The target was a toxin from Actinomycetaceae, possibly a single domain of it.

Target sequence: MAELYIFRSALKHGCSEEDIEKAFFGAVCEIVEQPDPRKVIRLGFDTVGRLLEVGAIVEEDIRVFHAMKARTRYVEEAERRK

Starting antibody Fv, numbered sequentially along each chain: VH: EVQLVESGGGLVQPGKSLKLSCEASGFIFSESAMHWVRQAPGRGLESVAYINENGSKTKYADAVKGRFTVSRDNAKNLLFLQMNILKSEDTAMYYCARSQFDYFYWGQGTMVTVSS VL: DIQMTQSPSSLPASLGDRVTINCQASQDISRFLNWYQQKPGKAPKLLIYYAKFLKDGVPSRFSGSGSGRDSSFTISSLESEDIGSYYCQQSAQTIYTFGPGTKLEIK

Modelled complex:
């Protein structure tokens, strides 16, 4: 059964839990950084239209360890996947 | 643009077998879990099978366990559903679906009719 | 498997009505629930994800709420283009199961 855990480290750059939820589950792009444990960066828009990068470990549960305004590295990677 | 194109449907007699295919494009296929969902005429949606990104984990609805097998070929961007021992209640539109973001992106479906 | 139920199964309504469809899960699914619209002869279309967020491009008259076992979907003012079938889907545990559907019709 999946559960969502948003760790304190994901909150330190001013992203609320709701912003993280919206960006993560409504993502426009996902980059798999590690296959095992599955570590992903998702790019998605928050509640006010900012593009966020959201880092999570995805197993049975989803553990969000990172969230901030998307950095250029990830924006460029998302454009290549279009 | 994400595209999922199902094929291999048709008319088949009870007890026979049929293999469905789904060709994927517009995304990195090996990074998405894939699903088969069916819909009997005039009825609701029923998830049938699940396969994870590398094919190491599969799951099935109870109604099809032991009869259906889901598989994938990541080199060719293909998803398959092998349907054995078909029954009349398997008559349905079969959709290929992608779940990279925890909800489904759908193909257009292929119709399977199981009738004598 | 997680069983999903949905009520009502059929919903005749008039243009401009507020319409609410309910969905129940056999287990706590938190907010791992999506809502789809299906037009006859078409594949389902996502409207709401994570119980409450509108998919991009979906009109604001659609909304969703709920957590745990109970969720609801609302159309604030029914339009003719909203006719079709509506399905909830849990995404908390594979196989991702669907509710039986609600057929929305103009009376």
């Amino acid at each position: 059964m999946a559960e969502l855990y948003i760790f304190r480290s994901a909150l330190k750059h001013g992203c609320s839990e709701e912003d993280i939820e919206k960006a993560f589950f409504g993502a426009v792009c996902e980059i798999v950084e590690q296959p095992d444990p599955r570590k992903v960066i998702r790019l998605g828009f928050d509640t006010v239209g900012r593009l966020l990068e959201v880092g999570a470990i995805v197993e049975e549960d989803i553990r969000v360890f990172h969230a901030m305004k998307a950095r250029t590295r990830y924006v460029e990677e998302a454009e290549r996947r279009k | 643009e994400v595209q999922l194109v199902e094929s291999g449907g048709g008319l088949v007699q009870p007890g026979k077998s049929l293999k469905l295919s789904c060709e994927a494009s517009g995304f990195i296929f090996s990074e998405s879990a894939m699903h088969w969902v069916r819909q009997a005429p005039g009825r609701g949606l029923e998830s049938v099978a699940y396969i994870n990104e590398n094919g190491s984990k599969t799951k099935y609805a109870d109604a099809v366990k032991g009869r259906f097998t889901v598989s994938r070929d990541n080199a060719k961007n293909l998803l398959f559903l092998q349907m054995n021992i078909l029954k009349s209640e398997d008559t349905a539109m079969y959709y290929c679906a992608r779940s990279q973001f925890d909800y489904f992106y759908w193909g257009q479906g292929t119709m399977v009719t199981v009738s004598s | 498997d997680i069983q999903m139920t949905q009520s009502p199964s059929s919903l005749p309504a008039s243009l401009g009505d507020r319409v609410t469809i309910n969905c129940q899960a056999s287990q706590d699914i938190s907010r791992f629930l999506n809502w789809y619209q299906q037009k006859p002869g078409k594949a389902p279309k996502l409207l709401i994800y994570y119980a409450k967020f509108l998919k991009d491009g979906v009109p604001s008259r659609f909304s969703g709420s709920g957590s745990g076992r109970d969720s609801s979907f609302t159309i604030s003012s029914l339009e003719s283009e909203d006719i079709g079938s509506y399905y909830c889907q849990q995404s908390a545990q594979t196989i991702y199961t669907f509710g039986p559907g609600t057929k929305l019709e103009i009376k």

All structures and outcomes described here were predicted by computation, and none was measured.

## Trial 1

Asparagine in place of VH Glu31, tyrosine in place of VH Phe101 and lysine in place of VL Gln93 together scored above the starting design and gave the new incumbent. In CDR-H3, the phenylalanine had lain against target residues Ala27 to Glu30 and Arg42. The tyrosine reached target Phe24 and Val58 and hydrogen-bonded to Glu30 and Arg38, although neighbouring VH Gln100 lost its bond to Arg42. VH Asn31 gave up a salt bridge with target Arg81, and VL Lys93 made fuller contact with target Met1. No single change could be credited.

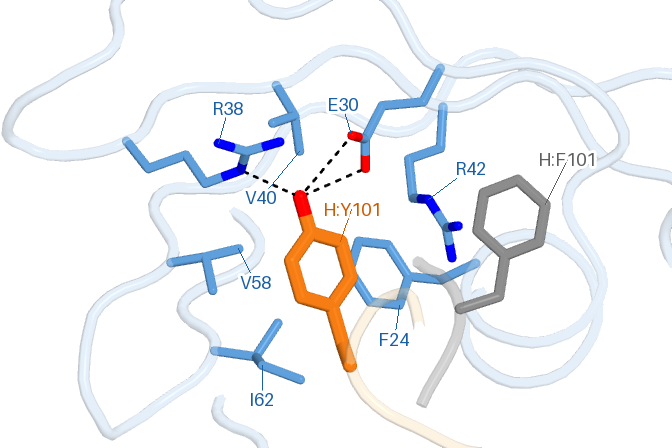
Tyrosine in place of VH Phe101 near target Phe24, Glu30, Arg38 and Arg42, with the old side chain gray, the new one orange and target residues blue. Only one of the repeated predictions is pictured each time, with dashes for its possible hydrogen bonds; the text goes by what most predictions agree on, which may be fewer bonds.

## Trial 2

With proline in place of VH Tyr103, tryptophan in place of VL Tyr49 and lysine in place of VL Tyr50, the design ranked far worse than the incumbent. All three tyrosines had engaged target Phe25, VH Tyr103 through a backbone hydrogen bond and the VL pair through packing. The variant could not be placed reliably on the target, so disruption around Phe25 was only a plausible explanation.

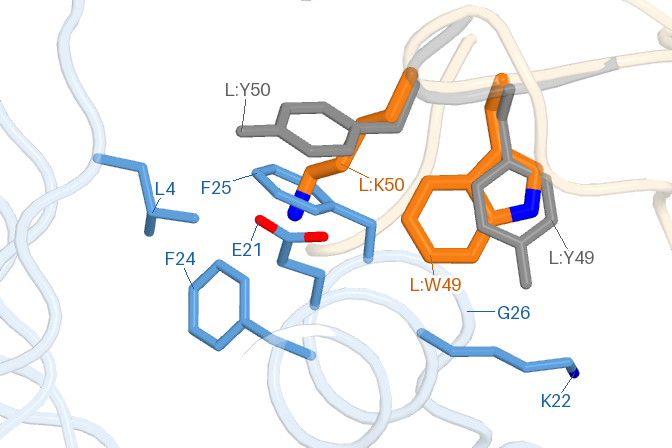
Lysine in place of VL Tyr50 and tryptophan in place of VL Tyr49, overlaid on the earlier pose near target Glu21, Phe25 and Gly26.

## Trial 3

Glutamine in place of VH Asn31, leucine in place of VH Tyr101 and tyrosine in place of VL Arg31 were predicted to impair binding severely. The leucine lacked the tyrosine's hydrogen bonds and no longer reached target Phe24 or Val58, while VL Tyr31 forfeited the arginine's salt bridge with target Glu21. The binder shifted, and new hydrogen bonds from VH Gln31 to target Val32 and Arg81 apparently did not compensate.

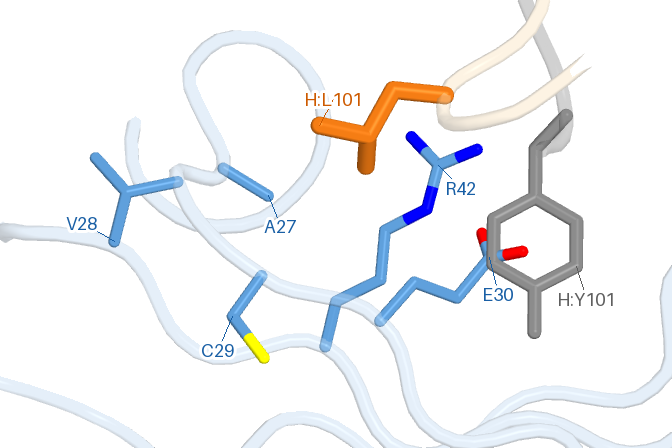
Leucine in place of VH Tyr101, with target Ala27, Glu30 and Arg42.

## Trial 4

A variant with glutamine in place of VH Glu53, histidine in place of VL Arg31 and asparagine in place of VL Phe53 came out far behind in the prediction. No dependable binding geometry emerged. In the incumbent, VL Phe53 had rested on the target helix bearing Glu18, Glu21 and Lys22, VL Arg31 had paired with Glu21, and VH Glu53 had only grazed target Arg38. Removing both a ring and a positive charge from that helix may have been responsible.

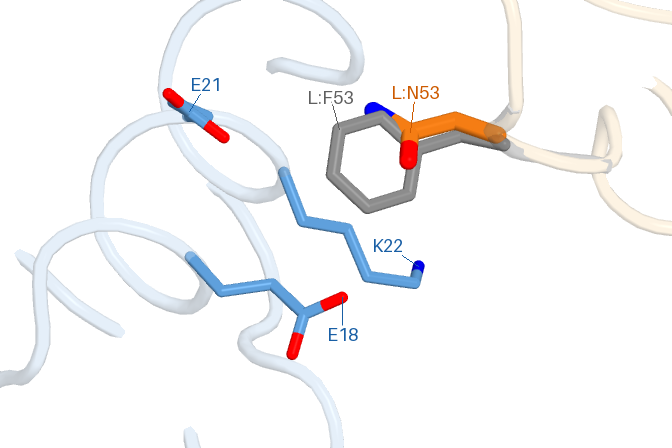
Asparagine in place of VL Phe53, overlaid on the earlier pose beside target Glu18, Glu21 and Lys22.

## Trial 5

Glycine in place of VH Ser99, leucine in place of VH Tyr103 and glycine in place of VL Ser30 ranked better, and all three were carried forward. None of the new residues held a stable contact with the target, and the tyrosine's hydrogen bond to the backbone of target Phe25 was gone. However, VH Tyr101 left target Glu30 and settled against Phe25 and Ile62. The benefit may have been indirect, with an altered CDR-H3 seating that ring on a more hydrophobic surface.

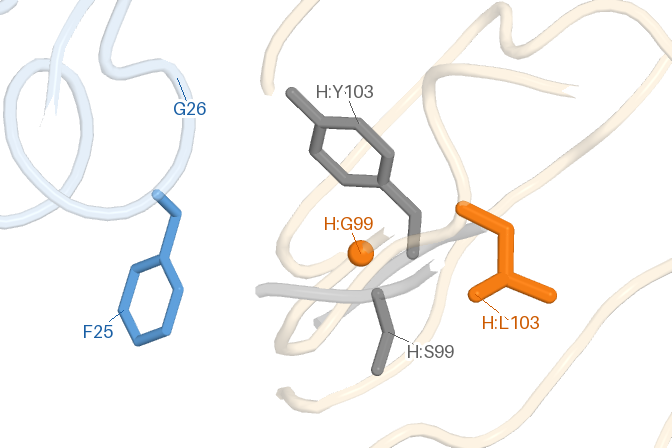
Leucine in place of VH Tyr103 and glycine in place of VH Ser99, with target Phe25 and Gly26.

## Trial 6

Asparagine in place of VL Tyr49, lysine in place of VL Tyr50 and tyrosine in place of VL Lys52 scored far below the incumbent. The original tyrosines had covered target Glu21, Phe25 and Gly26, and VL Lys52 had formed a salt bridge with target Glu18. Positions 49 and 52 now lost contact, and the binder moved so that VL Lys50 met target Glu33 and Gln34. The VH contacts with target Arg38 also disappeared, suggesting that this VL segment helped orient the whole Fv.

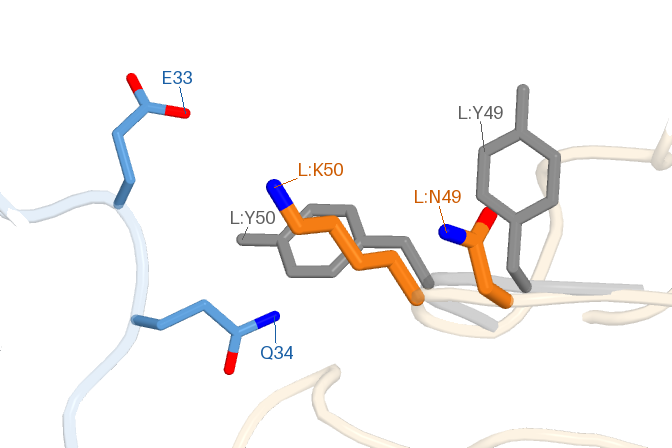
Lysine in place of VL Tyr50 and asparagine in place of VL Tyr49, with target Glu33 and Gln34.

## Trial 7

The design ranked much worse with tyrosine in place of VH Glu53, arginine in place of VL Phe32 and glutamine in place of VL Lys52. In CDR-L1, the phenylalanine had spanned target Ala2, Glu3, Phe25 and Ile62, whereas the arginine packed only against Phe25 and hydrogen-bonded to the Ala2 backbone. The other changes removed salt bridges with target Arg38 and Glu18, leaving packing and a hydrogen bond, respectively. Poorer nonpolar fit and lost charge pairing could both have contributed.

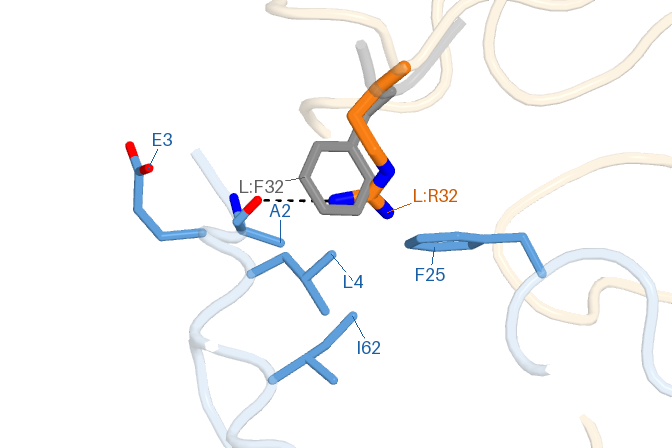
Arginine in place of VL Phe32, with target Ala2, Glu3, Phe25 and Ile62.

## Trial 8

Alanine in place of VL Lys55 left the ranking essentially unchanged, and the incumbent was kept. Neither side chain at this CDR-L2 position made a lasting contact with the target, so the lysine's charge appeared dispensable.

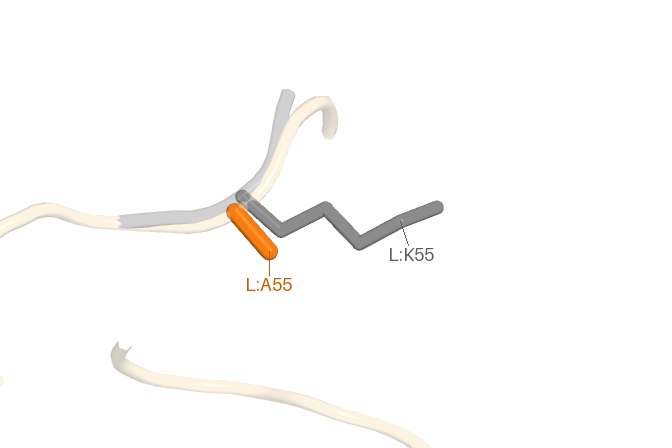
Alanine in place of VL Lys55, with no target residue near enough to be drawn.

## Trial 9

Glutamate in place of VH Asp102, alanine in place of VL Phe32 and isoleucine in place of VL Phe53 came out far behind in the prediction. VL Ala32 only brushed target Ala2, and VL Ile53 kept target Glu21 but lost Glu18 and Lys22. Position 102 remained marginal to the interface. The binder shifted, probably because the smaller side chains could not cover the surfaces the rings had occupied.

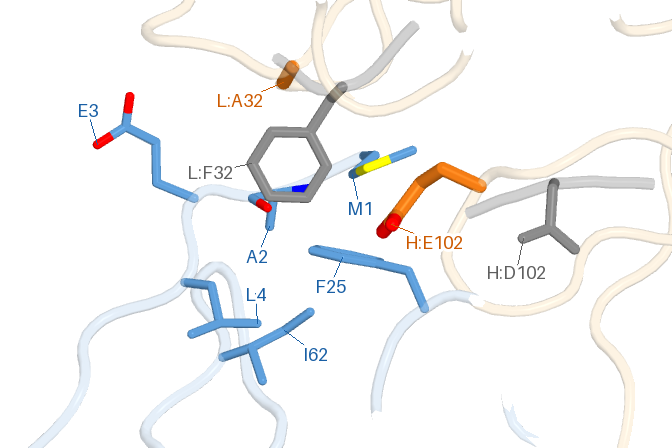
Alanine in place of VL Phe32 and glutamate in place of VH Asp102, with target Met1, Ala2, Phe25 and Ile62.

## Trial 10

Tyrosine in place of VL Ala92 scored below the incumbent. This CDR-L3 position kept its contact with target Met1 and its main-chain hydrogen bond with Ala2, and added packing against Ala2. However, VL Ile2 lost target Met1 and VL Phe32 lost target Glu3. Because the change was made alone, it suggested that bulk here disturbed neighbouring contacts at the target's N-terminus.

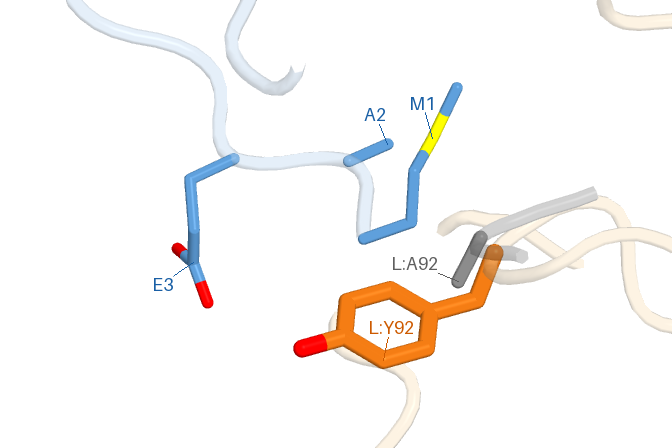
Tyrosine in place of VL Ala92, with target Met1, Ala2 and Glu3.

## Trial 11

Serine in place of VH Asp102 was predicted to improve binding and joined the incumbent. The aspartate had only skimmed target Phe25, the serine made no persistent contact, and VH Ile28 gained packing against target Arg81. These contacts did not clearly explain the gain. One possibility was that an unpaired carboxylate beside a nonpolar ring had been costly to shield from water.

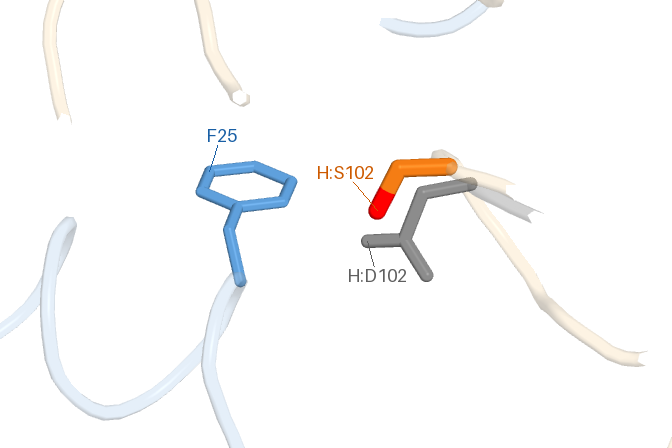
Serine in place of VH Asp102, with target Phe25.

## Trial 12

With leucine in place of VH Tyr101, tyrosine in place of VH Phe104 and serine in place of VL Tyr50, the design fell far below the incumbent. The leucine still touched target Phe24, Phe25 and Ile62, and the serine stayed beside Phe25 while hydrogen-bonding to Glu21. VH Tyr104 lost the contact with target Gly26. With so many partners retained, the loss may have reflected the smaller surfaces of leucine and serine.

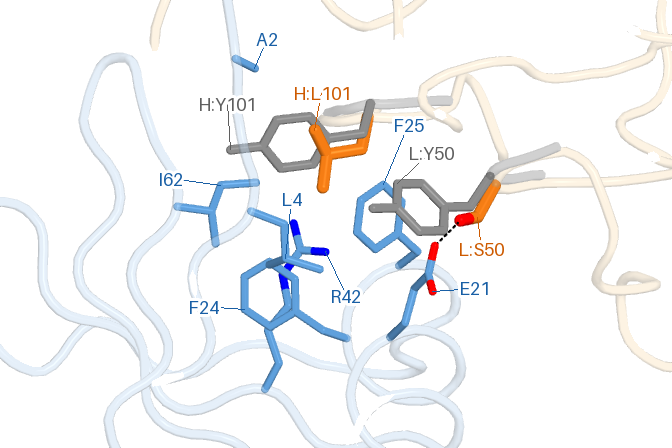
Leucine in place of VH Tyr101 and serine in place of VL Tyr50, with target Glu21, Phe24, Phe25 and Ile62.

## Trial 13

Glutamate in place of VH Gln100, leucine in place of VL Phe32 and threonine in place of VL Phe53 ranked far worse. Of the phenylalanines' target partners, VL Leu32 kept only Phe25 and VL Thr53 only Lys22. The glutamate, like the glutamine, remained at the fringe of target Arg42 without forming a salt bridge. The binder moved and lost VH contacts with target Arg38, consistent with the two rings helping to hold it in position.

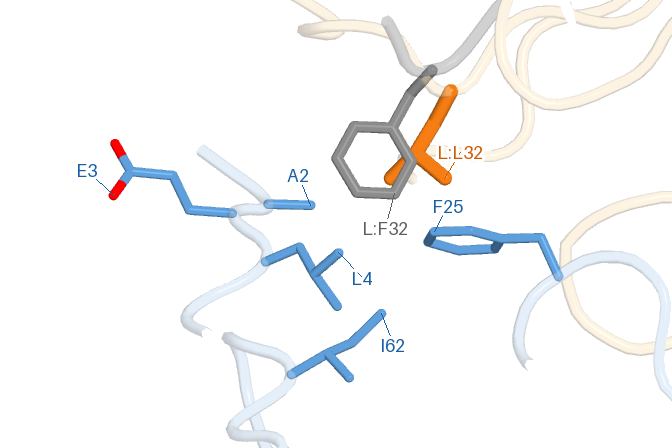
Leucine in place of VL Phe32, with target Ala2, Glu3, Phe25 and Ile62.

## Trial 14

Glutamate in place of VH Asn31, leucine in place of VH Phe104 and glutamine in place of VL Lys93 scored level with the incumbent, which was retained. VH Glu31 traded a backbone hydrogen bond to target Arg38 for a salt bridge with Arg81, VH Leu104 lost target Gly26, and VL Gln93 still lay against target Met1. Since positions 31 and 93 had reverted to their starting residues, this hinted that VH Tyr101 mattered most in trial 1, without isolating it.

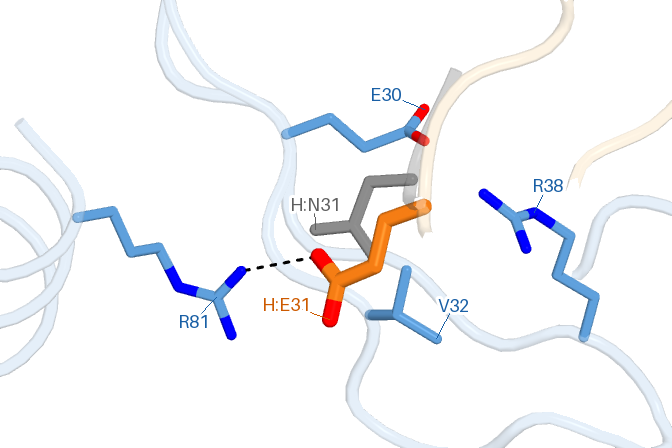
Glutamate in place of VH Asn31, with target Val32, Arg38 and Arg81.

## Trial 15

Valine in place of VH Tyr101, methionine in place of VH Ser102 and tryptophan in place of VL Ile29 were predicted to impair binding greatly. The short valine kept target Phe25 but lost Phe24 and Ile62. The methionine added contact with Phe25 and the tryptophan with target Met1, but this extra hydrophobic bulk apparently could not stand in for the tyrosine.

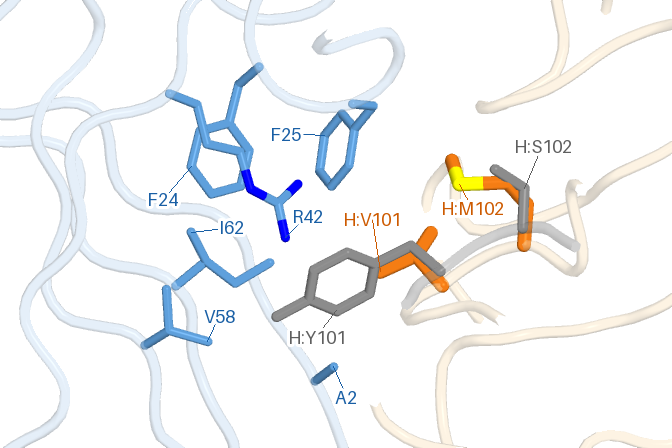
Valine in place of VH Tyr101 and methionine in place of VH Ser102, with target Phe24, Phe25 and Ile62.

## Trial 16

A design with tyrosine in place of VL Asp28, arginine in place of VL Tyr50 and leucine in place of VL Phe53 finished far behind in the prediction. VL Tyr28 stayed peripheral, the arginine kept target Phe25 and formed a salt bridge with Glu21, and the leucine retained the phenylalanine's partners. Elsewhere, VH Tyr101 lost target Phe24 and VH Asn31 lost target Val32. These contacts explained the large drop poorly, though flat rings may simply have fitted better.

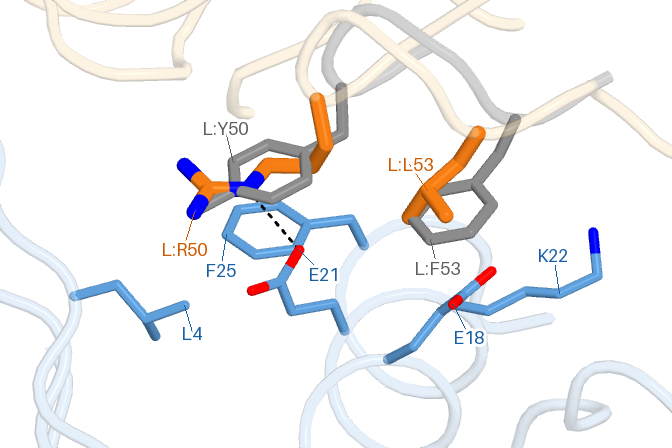
Leucine in place of VL Phe53 and arginine in place of VL Tyr50, with target Glu18, Glu21, Lys22 and Phe25.

## Best design and target preferences

The best design was that of trial 11, which ranked far better than the start and had a confidently predicted interface. It carried VH Asn31, Gly99, Tyr101, Ser102 and Leu103, with VL Gly30 and Lys93.

Final sequence: VH: EVQLVESGGGLVQPGKSLKLSCEASGFIFSNSAMHWVRQAPGRGLESVAYINENGSKTKYADAVKGRFTVSRDNAKNLLFLQMNILKSEDTAMYYCARGQYSLFYWGQGTMVTVSS VL: DIQMTQSPSSLPASLGDRVTINCQASQDIGRFLNWYQQKPGKAPKLLIYYAKFLKDGVPSRFSGSGSGRDSSFTISSLESEDIGSYYCQQSAKTIYTFGPGTKLEIK

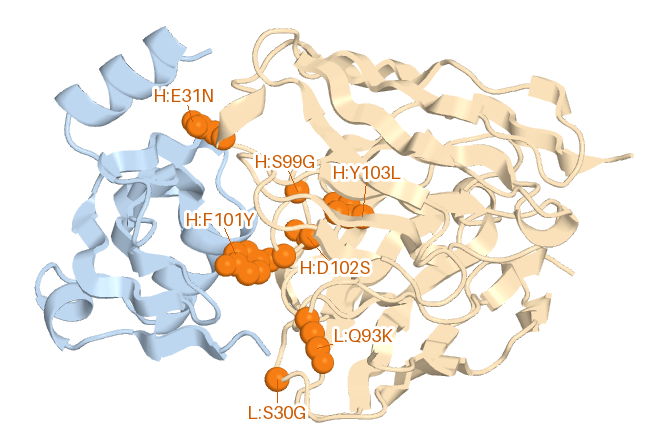
The final complex, with the target pale blue, the binder pale orange and side chains differing from the start as orange spheres.

The predictions favored aromatic side chains around target Phe25: VH Tyr101 and VL Phe32, which also reached target Ile62, together with VL Tyr49 and Tyr50. They likewise favored VL Phe53 against the helix bearing target Glu18, Glu21 and Lys22. Every variant replacing one of these residues fared far worse, although always alongside other changes. Complementary charges bordered this core, with VL Arg31 facing target Glu21, VL Lys52 facing Glu18 and VH Glu53 facing Arg38.

Single changes favored small alanine over tyrosine at VL 92, beside the target's N-terminus, and neutral serine over aspartate at VH 102. VH 31 and 104 and VL 55 and 93 appeared more tolerant. Overall, the predictions argued against shrinking the aromatic core, trading its rings for charges, removing the bordering salt bridges or adding bulk at VL 92.